# Fitting an antibody Fv to a bacterial AXH domain-containing protein

The site on this bacterial AXH domain-containing protein posed a mixed chemical problem. Its helices presented hydrophobic side chains beside acidic ones and an arginine, so a binder had to cover a greasy surface while accommodating both signs of charge.

Target sequence: MVYYCNARGDSPVEEFLDTLDRKAFIKVAAFIQYLAEQGPNLHRPYSDHVRGFLRELRIGSGGNSVRVLYCFMTGSKIVLLHGFLKKDQALRASDIELAENRMRDWKSRIGVESK

Starting Fv: VH: QVQLVQSGAEVKKPGSSVKVSCKASGGSFDNVLIGWVRQAPGQGLEWVGSVIPIYGTANYARKFQGRVTITADKSSNIAYMELTSLRFEDTAVYYCARSEIPEYLLLLGKPFFNFGVWGQGTTVTVSS VL: QSALTQPPSASGSPGQSVTISCTGTYNDVGRYDGVSWYQQHAGKVPKLMIFEDSQRPSGVPDRFSGSKSGNTASLTVSGLQAEDEADYYCSSTARKNKSLVFGGGTKLTVL

Here is the predicted structure of the unmutated complex.
């Protein structure tokens, strides 16, 4: 399990998680742990395919609808790409494109491949 | 039955460095944070910094940033705190302390400060 | 950012209850890991008394209780005994969950 980091070393997903209140943070962390344990076997209602190699972790906590977009990479790595509060029933194209850009950036800089 | 045993007292001159060790017995460094807390004579507790040995990641109080290095050797179960450019106000008892990190926080690389086990303390005296 | 403010002293007679407060500057006191409380007798190492706002480690008597409301945590010592005379420190994880802050400490005197 790793966070996506940009070339400066900033981790947008970690920064997002730090904005959550304690109850939401604990629940999101528990779901990320469950993802780490289940790997590719994690499915609805906890996770869903988005497109290409991009997957979505789905967490509800107190009226919040938290999403963490992630992908699998070589070496049994799960890369957390983008965390946000979902406001609509469908994912926004801007969130999907941001996660895809981060996935390409990670692959290029780290020298790993999507699985 | 985890115990933390620290290295002995040090007398140092201003401008020098000190390295204090903290050895764990009866437990491993696998799922823990080792913190360093100091106490100047007649003063309160002050967090210096910590390390998560399995990752080697350290965090420091801003006051000590640039002067402190905290490391751990997971294979020997020894943690170290090195403080450089010593000043008279660095005279204190330095404690190491151990916190068990819940797995979900460890997975995310997050510290957890629940110091249930403390070393005996190491007195560092900075004197000319 | 939250500094933790404790009263410098507190006192009570044997058998009474005493409450020590721990107040932060901002609404982030105990936000991530809760508030912990440590007891330190003169010349001794600190001892964890409360963690996660209100949990007692094994071996800590139930006359020590913790609570938190808003930006203030409290340690209550009921059935006060002579051996409770000590310094008491609260602590909280600072913003971003990577550093620790202690309160300034409260000297509890048993009259």
């Amino acid at each position: 399990m790793v966070y996506y980091c940009n070339a400066r070393g900033d981790s947008p997903v970690e920064e997002f998680l730090d904005t959550l209140d304690r109850k939401a943070f604990i629940k999101v962390a528990a779901f990320i742990q469950y993802l780490a344990e289940q790997g590719p076997n994690l499915h609805r209602p906890y996770s869903d395919h988005v497109r290409g190699f991009l997957r979505e972790l789905r967490i509800g906590s107190g009226g919040n609808s938290v999403r963490v977009l992630y992908c699998f990479m070589t070496g049994s790595k799960i890369v957390l790409l983008h965390g946000f509060l979902k406001k609509d029933q469908a994912l926004r194209a801007s969130d999907i494109e941001l996660a895809e850009n981060r996935m390409r950036d990670w692959k290029s800089r780290i020298g790993v491949e999507s699985k | 039955q985890v115990q933390l045993v620290q290295s002995g007292a040090e007398v140092k001159k201003p401008g020098s460095s000190v390295k204090v060790s903290c050895k764990a017995s009866g437990g491993s460094f696998d799922n823990v944070l080792i913190g360093w807390v100091r106490q100047a004579p007649g003063q309160g507790l002050e967090w210096v910094g910590s390390v998560i040995p399995i990752y080697g990641t350290a965090n420091y109080a801003r006051k000590f940033q640039g002067r402190v290095t905290i490391t751990a050797d997971k294979s020997s179960n020894i943690a170290y705190m090195e403080l450089t450019s010593l000043r008279f106000e660095d005279t204190a008892v330095y404690y190491c302390a151990r916190s068990e990190i819940p797995e979900y926080l460890l997975l995310l690389g997050k510290p957890f400060f629940n110091f249930g086990v403390w070393g005996q303390g190491t007195t560092v005296t900075v004197s000319s | 950012q939250s500094a933790l403010t404790q009263p410098p002293s507190a006192s009570g007679s044997p058998g009474q209850s005493v409450t020590i407060s721990c107040t932060g500057t901002y609404n982030d006191v105990g936000r991530y890991d809760g508030v912990s409380w440590y007891q330190q007798h003169a010349g001794k190492v600190p001892k964890l008394m409360i963690f996660e706002d209100s949990q007692r480690p094994s071996g800590v008597p139930d006359r020590f209780s913790g609570s938190k409301s808003g930006n203030t945590a409290s340690l209550t010592v009921s059935g006060l005994q002579a051996e409770d005379e000590a310094d008491y420190y609260c602590s909280s994880t600072a913003r971003k969950n990577k550093s620790l802050v202690f309160g300034g400490g409260t000297k509890l005197t048993v009259l």

All structures and outcomes here were computed, not measured. Numbering runs sequentially along each chain, without an antibody scheme. Binder residues are labelled heavy or light, and unlabelled ones belong to the target. Each trial was made on, and compared with, the best design so far, called the template.

## Trial 1: heavy p.Leu107Phe/p.Leu108Tyr / light p.Tyr32Phe

With these substitutions, predicted recognition deteriorated sharply. Heavy Leu107 had rested against Met1, Ile32, Gln33 and Ala36, while heavy Leu108 covered Phe25, Ala29 and Ile32 and hydrogen-bonded through backbone to Tyr3. Light Tyr32 had only grazed Arg22. The larger rings may have crowded the hydrophobic patch, but no reliable complex emerged to show this.

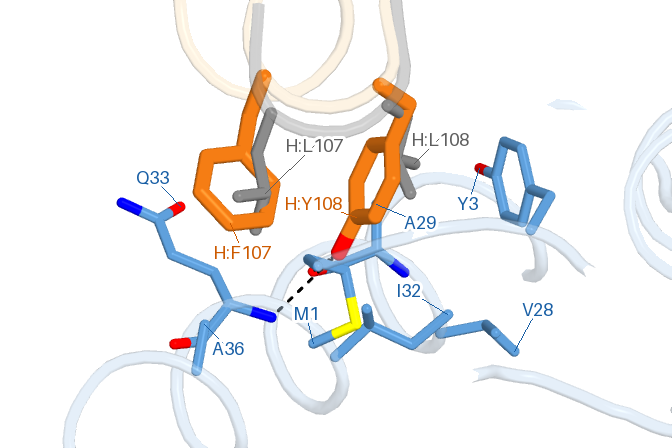
Heavy p.Leu107Phe/p.Leu108Tyr near Tyr3, Ala29, Ile32 and Gln33, with old side chains gray, new ones orange and target residues blue. The close-ups each come from a single predicted structure, whose polar contacts are dashed; the text goes by what most predictions agree on, which may be fewer bonds.

## Trial 2: light p.Asp53Glu

Predicted binding after this substitution was stronger. Both acids formed a salt bridge with Arg22, but glutamate's extra methylene may have let the Fv settle differently: heavy Glu103 now packed against Gln33, and light Arg95 against Phe25. This became the template.

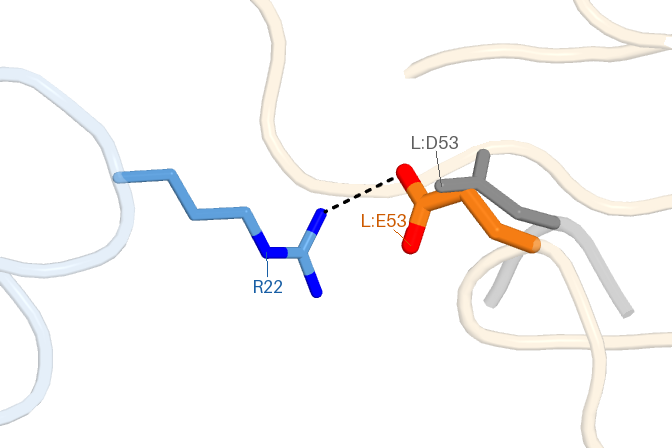
Light p.Asp53Glu beside Arg22.

## Trial 3: heavy p.Tyr55Leu/p.Asn114Asp / light p.Tyr32Ile

When these were applied, modelled contact with the target strengthened. Neither heavy position engaged the target before or after, and light Ile32 gave up the tyrosine's faint touch on Arg22. Elsewhere, heavy Tyr104 gained a backbone hydrogen bond to Gln33, light Arg95 approached the like-charged Arg22, and light Glu53 lost its salt bridge. The benefit was presumably indirect and could not be assigned to one substitution. All three were carried forward.

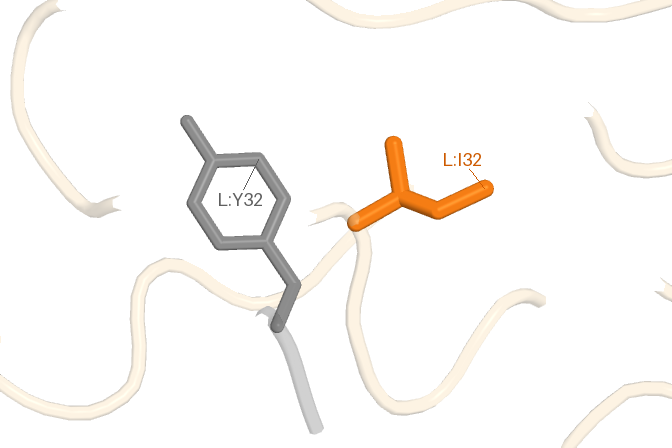
Light p.Tyr32Ile, with the old binder overlaid on the new pose and no target residue near enough to draw.

## Trial 4: heavy p.Asp30Ser/p.Glu103Asp / light p.Glu53Asp

Recognition was expected to deteriorate with this set. Heavy Glu103 had packed against and hydrogen-bonded to Gln33, which the shorter aspartate scarcely reached, and heavy Tyr104 lost its backbone bond there too. Light position 53 lost its marginal contact with Arg22, while heavy position 30 stayed off the interface. Shortening the acids may have mattered, but their effects were not separated here.

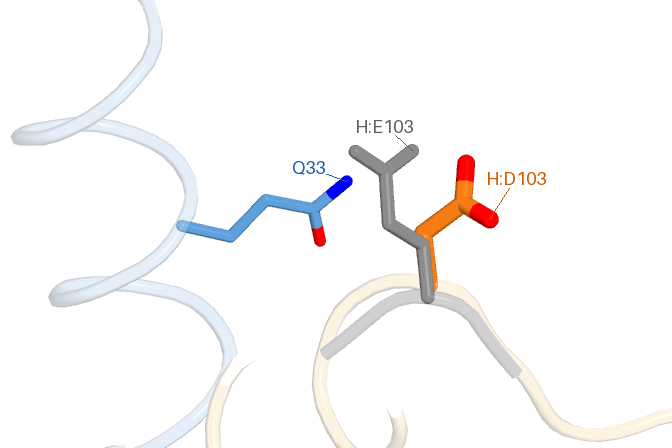
Heavy p.Glu103Asp beside Gln33.

## Trial 5: light p.Thr93Glu

Computed binding after this substitution was stronger. The threonine had made no lasting contact, whereas glutamate offered the reach and charge for a salt bridge with Arg22. Heavy Leu105 also gained packing against Ile26. The new ion pair was the likeliest explanation, and light Glu93 joined the template.

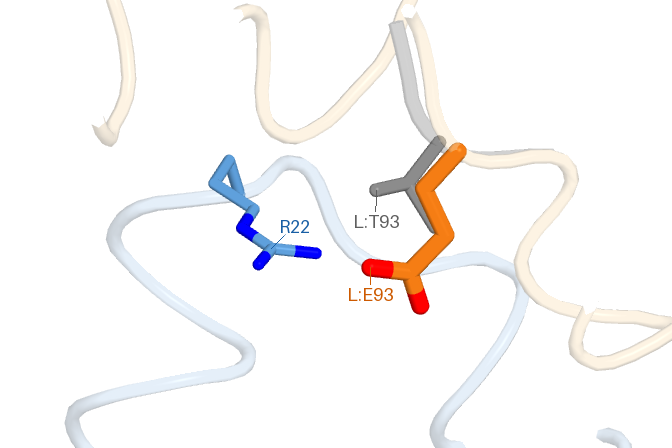
Light p.Thr93Glu beside Arg22.

## Trial 6: heavy p.Leu107Tyr/p.Lys110Asn/p.Phe112Gly

When these were applied, predicted contact weakened greatly. Heavy Lys110 had paired with Glu14 and Asp18 and lain against Phe25; the short, neutral asparagine merely brushed Phe25. Heavy Tyr107 kept Gln33 and added Ala36, heavy Gly112 lost a faint contact with Arg22, and heavy Leu108 lost its bond to Tyr3. The missing salt bridges were a plausible cause, though not an isolated one.

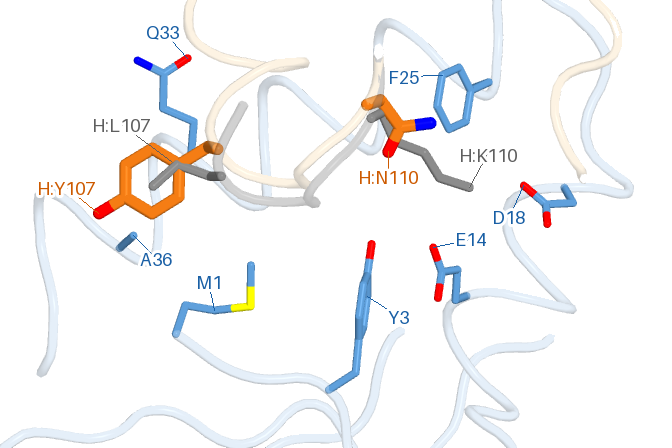
Heavy p.Leu107Tyr/p.Lys110Asn with Glu14, Asp18, Phe25, Gln33 and Ala36.

## Trial 7: heavy p.Glu103Asp

With this substitution alone, predicted recognition continued essentially unaltered. Aspartate again fell short of Gln33, and heavy Tyr104 again lost its backbone bond, so those contacts seemed dispensable in this template. Withdrawing the carboxylate from the like-charged Glu37 may have offset their loss. The template kept glutamate.

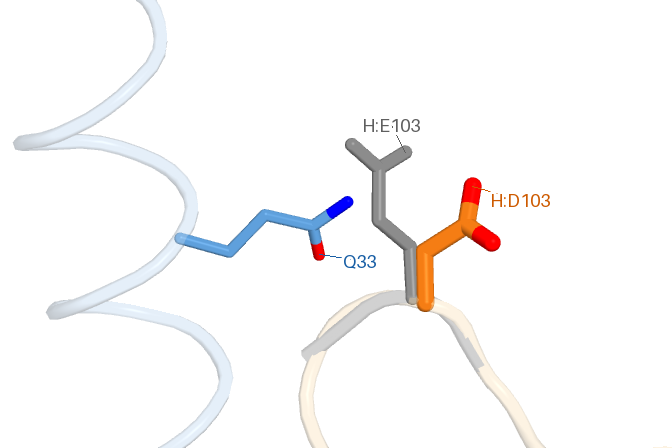
Heavy p.Glu103Asp next to Gln33.

## Trial 8: light p.Arg31Tyr

Modelled binding after this substitution was about the same. The arginine had hydrogen-bonded to the backbone of Thr19 and Leu20, while tyrosine found no stable partner. Those bonds apparently added little overall, perhaps because water could replace them. The template kept arginine.

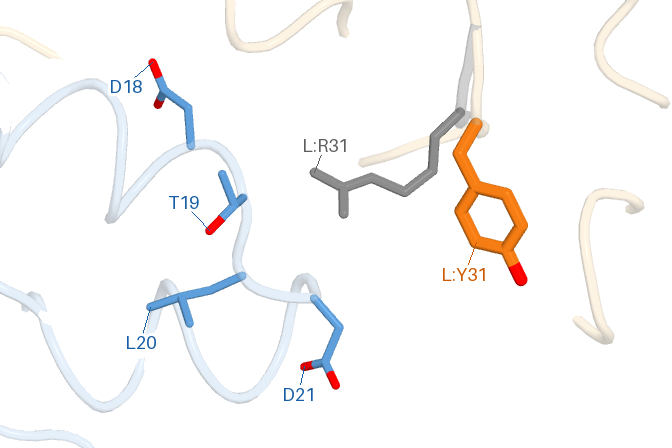
Light p.Arg31Tyr near Thr19 and Leu20.

## Trial 9: heavy p.Glu103Ala / light p.Arg31Tyr/p.Gly34Asp

When these were combined, computed contact weakened severely. Heavy Ala103 could not keep the side-chain bond to Gln33, light Tyr31 again made no lasting contact, and light Asp34 only skimmed Arg22, as glycine had. Heavy Tyr104 lost Ile26, Ala30 and its bond to Gln33. Since light p.Arg31Tyr alone had been tolerated, suspicion fell on the other substitutions or on the combination.

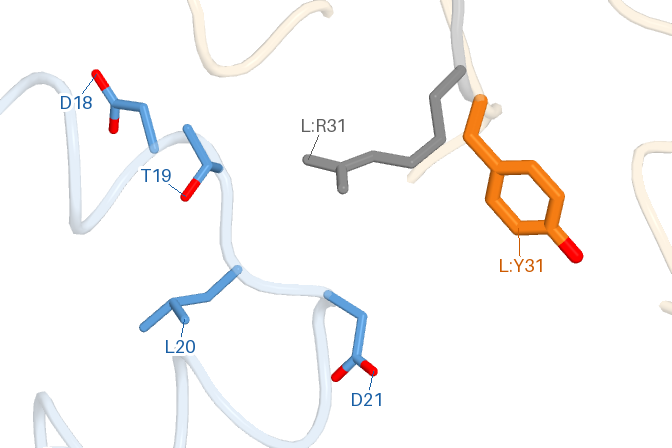
Light p.Arg31Tyr alongside the stretch from Asp18 to Asp21.

## Trial 10: light p.Lys98Leu

Recognition was predicted to deteriorate drastically with this substitution. Light Lys98 had formed a salt bridge with Glu14, which uncharged leucine could not replace. Heavy Glu103 also left Gln33, and new packing by heavy Leu108 and heavy Phe112 did not compensate. The ion pair probably helped hold the whole Fv in position.

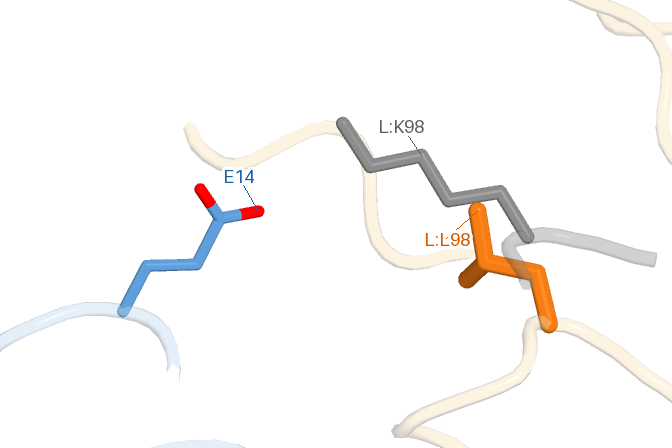
Light p.Lys98Leu near Glu14.

## Trial 11: heavy p.Tyr104Gln / light p.Glu52Gln/p.Arg95Asp

Predicted binding after these substitutions was far weaker. Heavy Gln104 kept the tyrosine's packing on Ala29, Ala30 and Gln33 but lost Ile26 and the backbone bond. Light Gln52 lacked the charge to maintain a salt bridge with Arg22. Light Arg95 had hydrogen-bonded to the backbone of Leu17, Asp18 and Leu20 and packed against Asp18 and Phe25; aspartate did none of this. Any of these losses could have contributed.

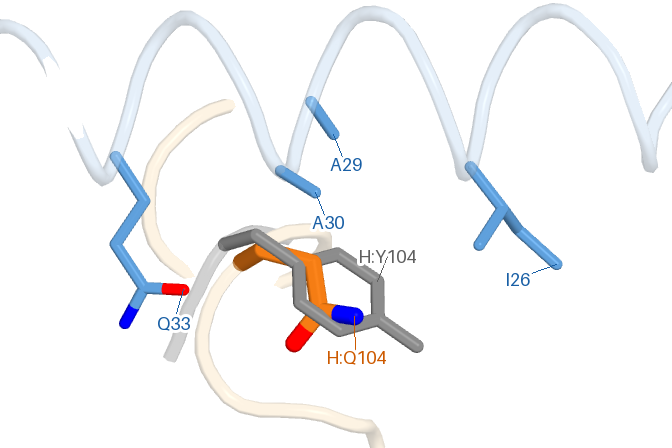
Heavy p.Tyr104Gln with Ile26, Ala29, Ala30 and Gln33.

## Trial 12: light p.Arg95Glu

When this was applied alone, modelled contact weakened greatly. Glutamate lost the arginine's bonds and packing, and heavy Tyr104, heavy Leu105 and heavy Lys110 each shed some packing too. An acid might have seemed attractive near Arg22, but backbone carbonyls at a helix end favor hydrogen-bond donors and positive charge. Guanidinium supplied both, apparently outweighing its repulsion from Arg22.

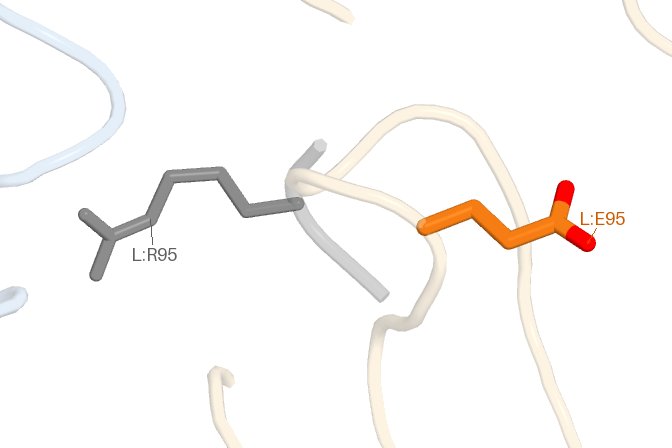
Light p.Arg95Glu, with the old binder overlaid on the new pose and no target residue within drawing range.

## Trial 13: heavy p.Tyr104Ser / light p.Gly34Ser/p.Arg95Val

With this set, predicted recognition deteriorated sharply. No dependable pose was obtained, so the new contacts were unknown. Serine was presumably too small to cover the helix as heavy Tyr104 had, and valine had no side-chain donors to replace those of light Arg95. Light Gly34 had been only marginally involved, at Arg22.

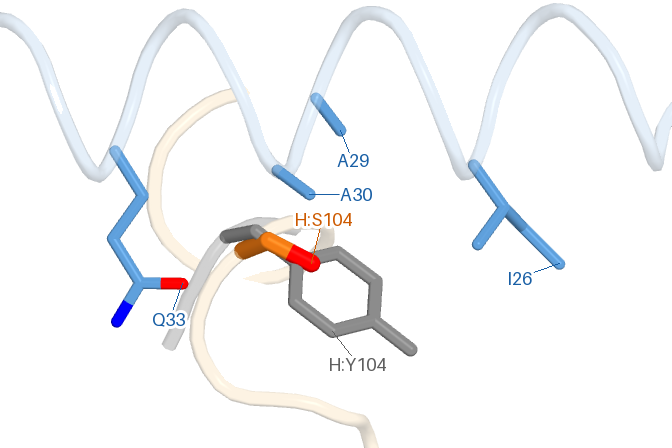
Heavy p.Tyr104Ser with Ile26, Ala29, Ala30 and Gln33.

## Trial 14: light p.Arg31Gly/p.Asp33Phe/p.Gly34Ser

Computed binding after these substitutions was much weaker. Light Asp33 had packed against Arg22 and formed a salt bridge with it, whereas phenylalanine just grazed Phe25. Light Gly31 and light Ser34 made no lasting contact. Light Glu53 regained its bridge to Arg22 without rescuing the design. Losing the acid probably hurt, although moving a glycine could also have reshaped the loop.

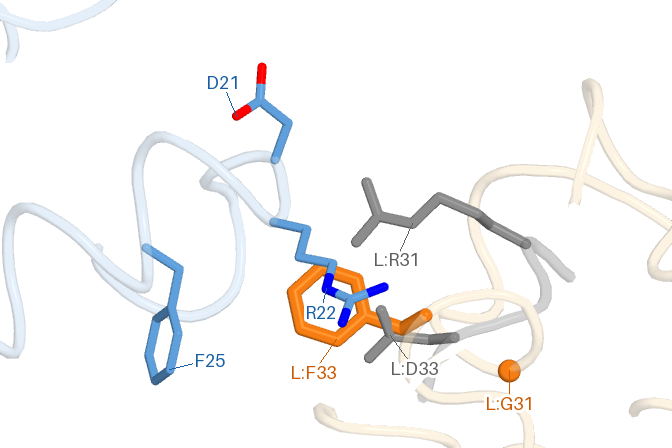
Light p.Arg31Gly/p.Asp33Phe near Asp21, Arg22 and Phe25, with the old binder overlaid on the new pose.

## Trial 15: heavy p.Leu107Val / light p.Arg31Asp/p.Asp33Glu

When these were applied, predicted contact weakened. Light Glu33 preserved the packing and salt bridge at Arg22, but the shorter heavy Val107 hardly reached Gln33 or Met1. Light Asp31 lost the arginine's backbone bonds and put negative charge on a loop facing an acidic stretch, while light Arg95 lost its bond to Asp18. Both poor reach and repulsion were possible causes.

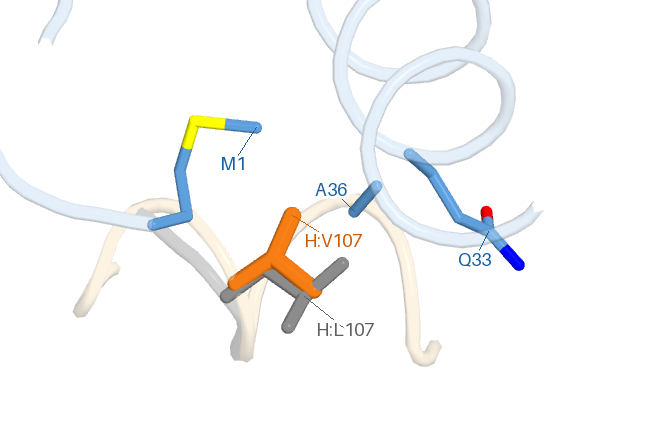
Heavy p.Leu107Val with Met1, Gln33 and Ala36.

## Trial 16: heavy p.Leu107Phe

Recognition was expected to deteriorate with this substitution. Phenylalanine packed against Gln33 as leucine had, gaining no new partner, while heavy Glu103 lost its packing there. The contacts explained little more, but leucine's size and shape seemed to fit better than any alternative tried.

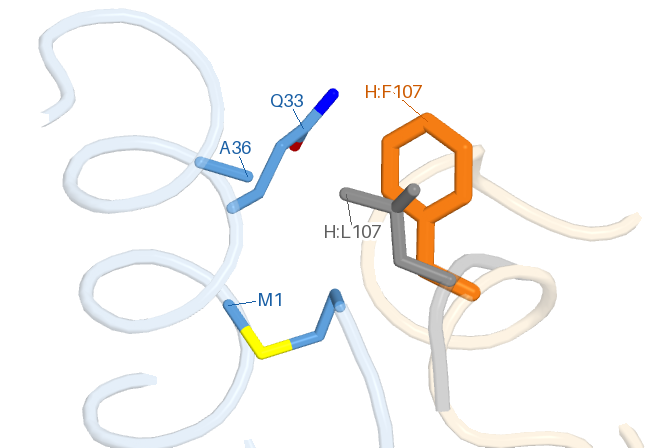
Heavy p.Leu107Phe with Met1, Gln33 and Ala36.

## What the predictions favored

The best design was the template from trial 5, carrying heavy p.Tyr55Leu/p.Asn114Asp and light p.Tyr32Ile/p.Asp53Glu/p.Thr93Glu. Its predicted binding was far stronger than that of the starting Fv, and its interface was modelled with confidence.

Final Fv: VH: QVQLVQSGAEVKKPGSSVKVSCKASGGSFDNVLIGWVRQAPGQGLEWVGSVIPILGTANYARKFQGRVTITADKSSNIAYMELTSLRFEDTAVYYCARSEIPEYLLLLGKPFFDFGVWGQGTTVTVSS VL: QSALTQPPSASGSPGQSVTISCTGTYNDVGRIDGVSWYQQHAGKVPKLMIFEESQRPSGVPDRFSGSKSGNTASLTVSGLQAEDEADYYCSSEARKNKSLVFGGGTKLTVL

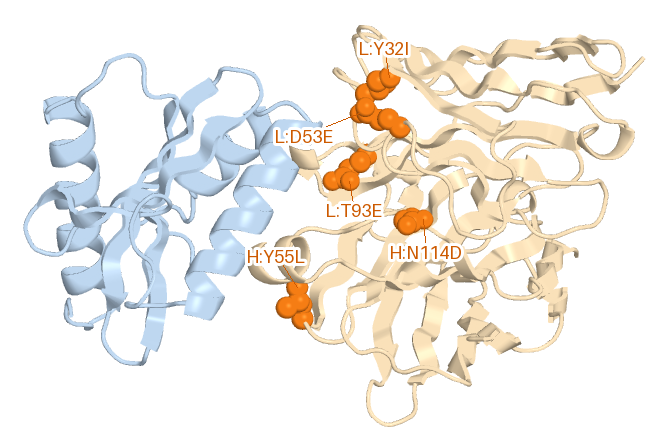
The whole final complex, with the target pale blue, the binder pale orange and side chains differing from the start shown as orange spheres.

The predictions favored acids around Arg22, at light positions 33, 52 and 93, and positive charge facing Glu14 and Asp18, from light Lys98 and heavy Lys110. They also favored light Arg95 as a donor to the backbone of Leu17, Asp18 and Leu20. Single substitutions directly supported light Glu93, light Arg95 and light Lys98, while the evidence for the others came from combinations.

On the helix from Phe25 to Gln33, the favored cover was aromatic heavy Tyr104 with leucines at heavy positions 105, 107 and 108, although heavy position 105 was never varied. Heavy position 103 tolerated aspartate, and light position 31 tolerated tyrosine. The predictions argued against removing the charged anchors, replacing light Arg95 with an acid, or putting an aromatic ring at heavy position 107.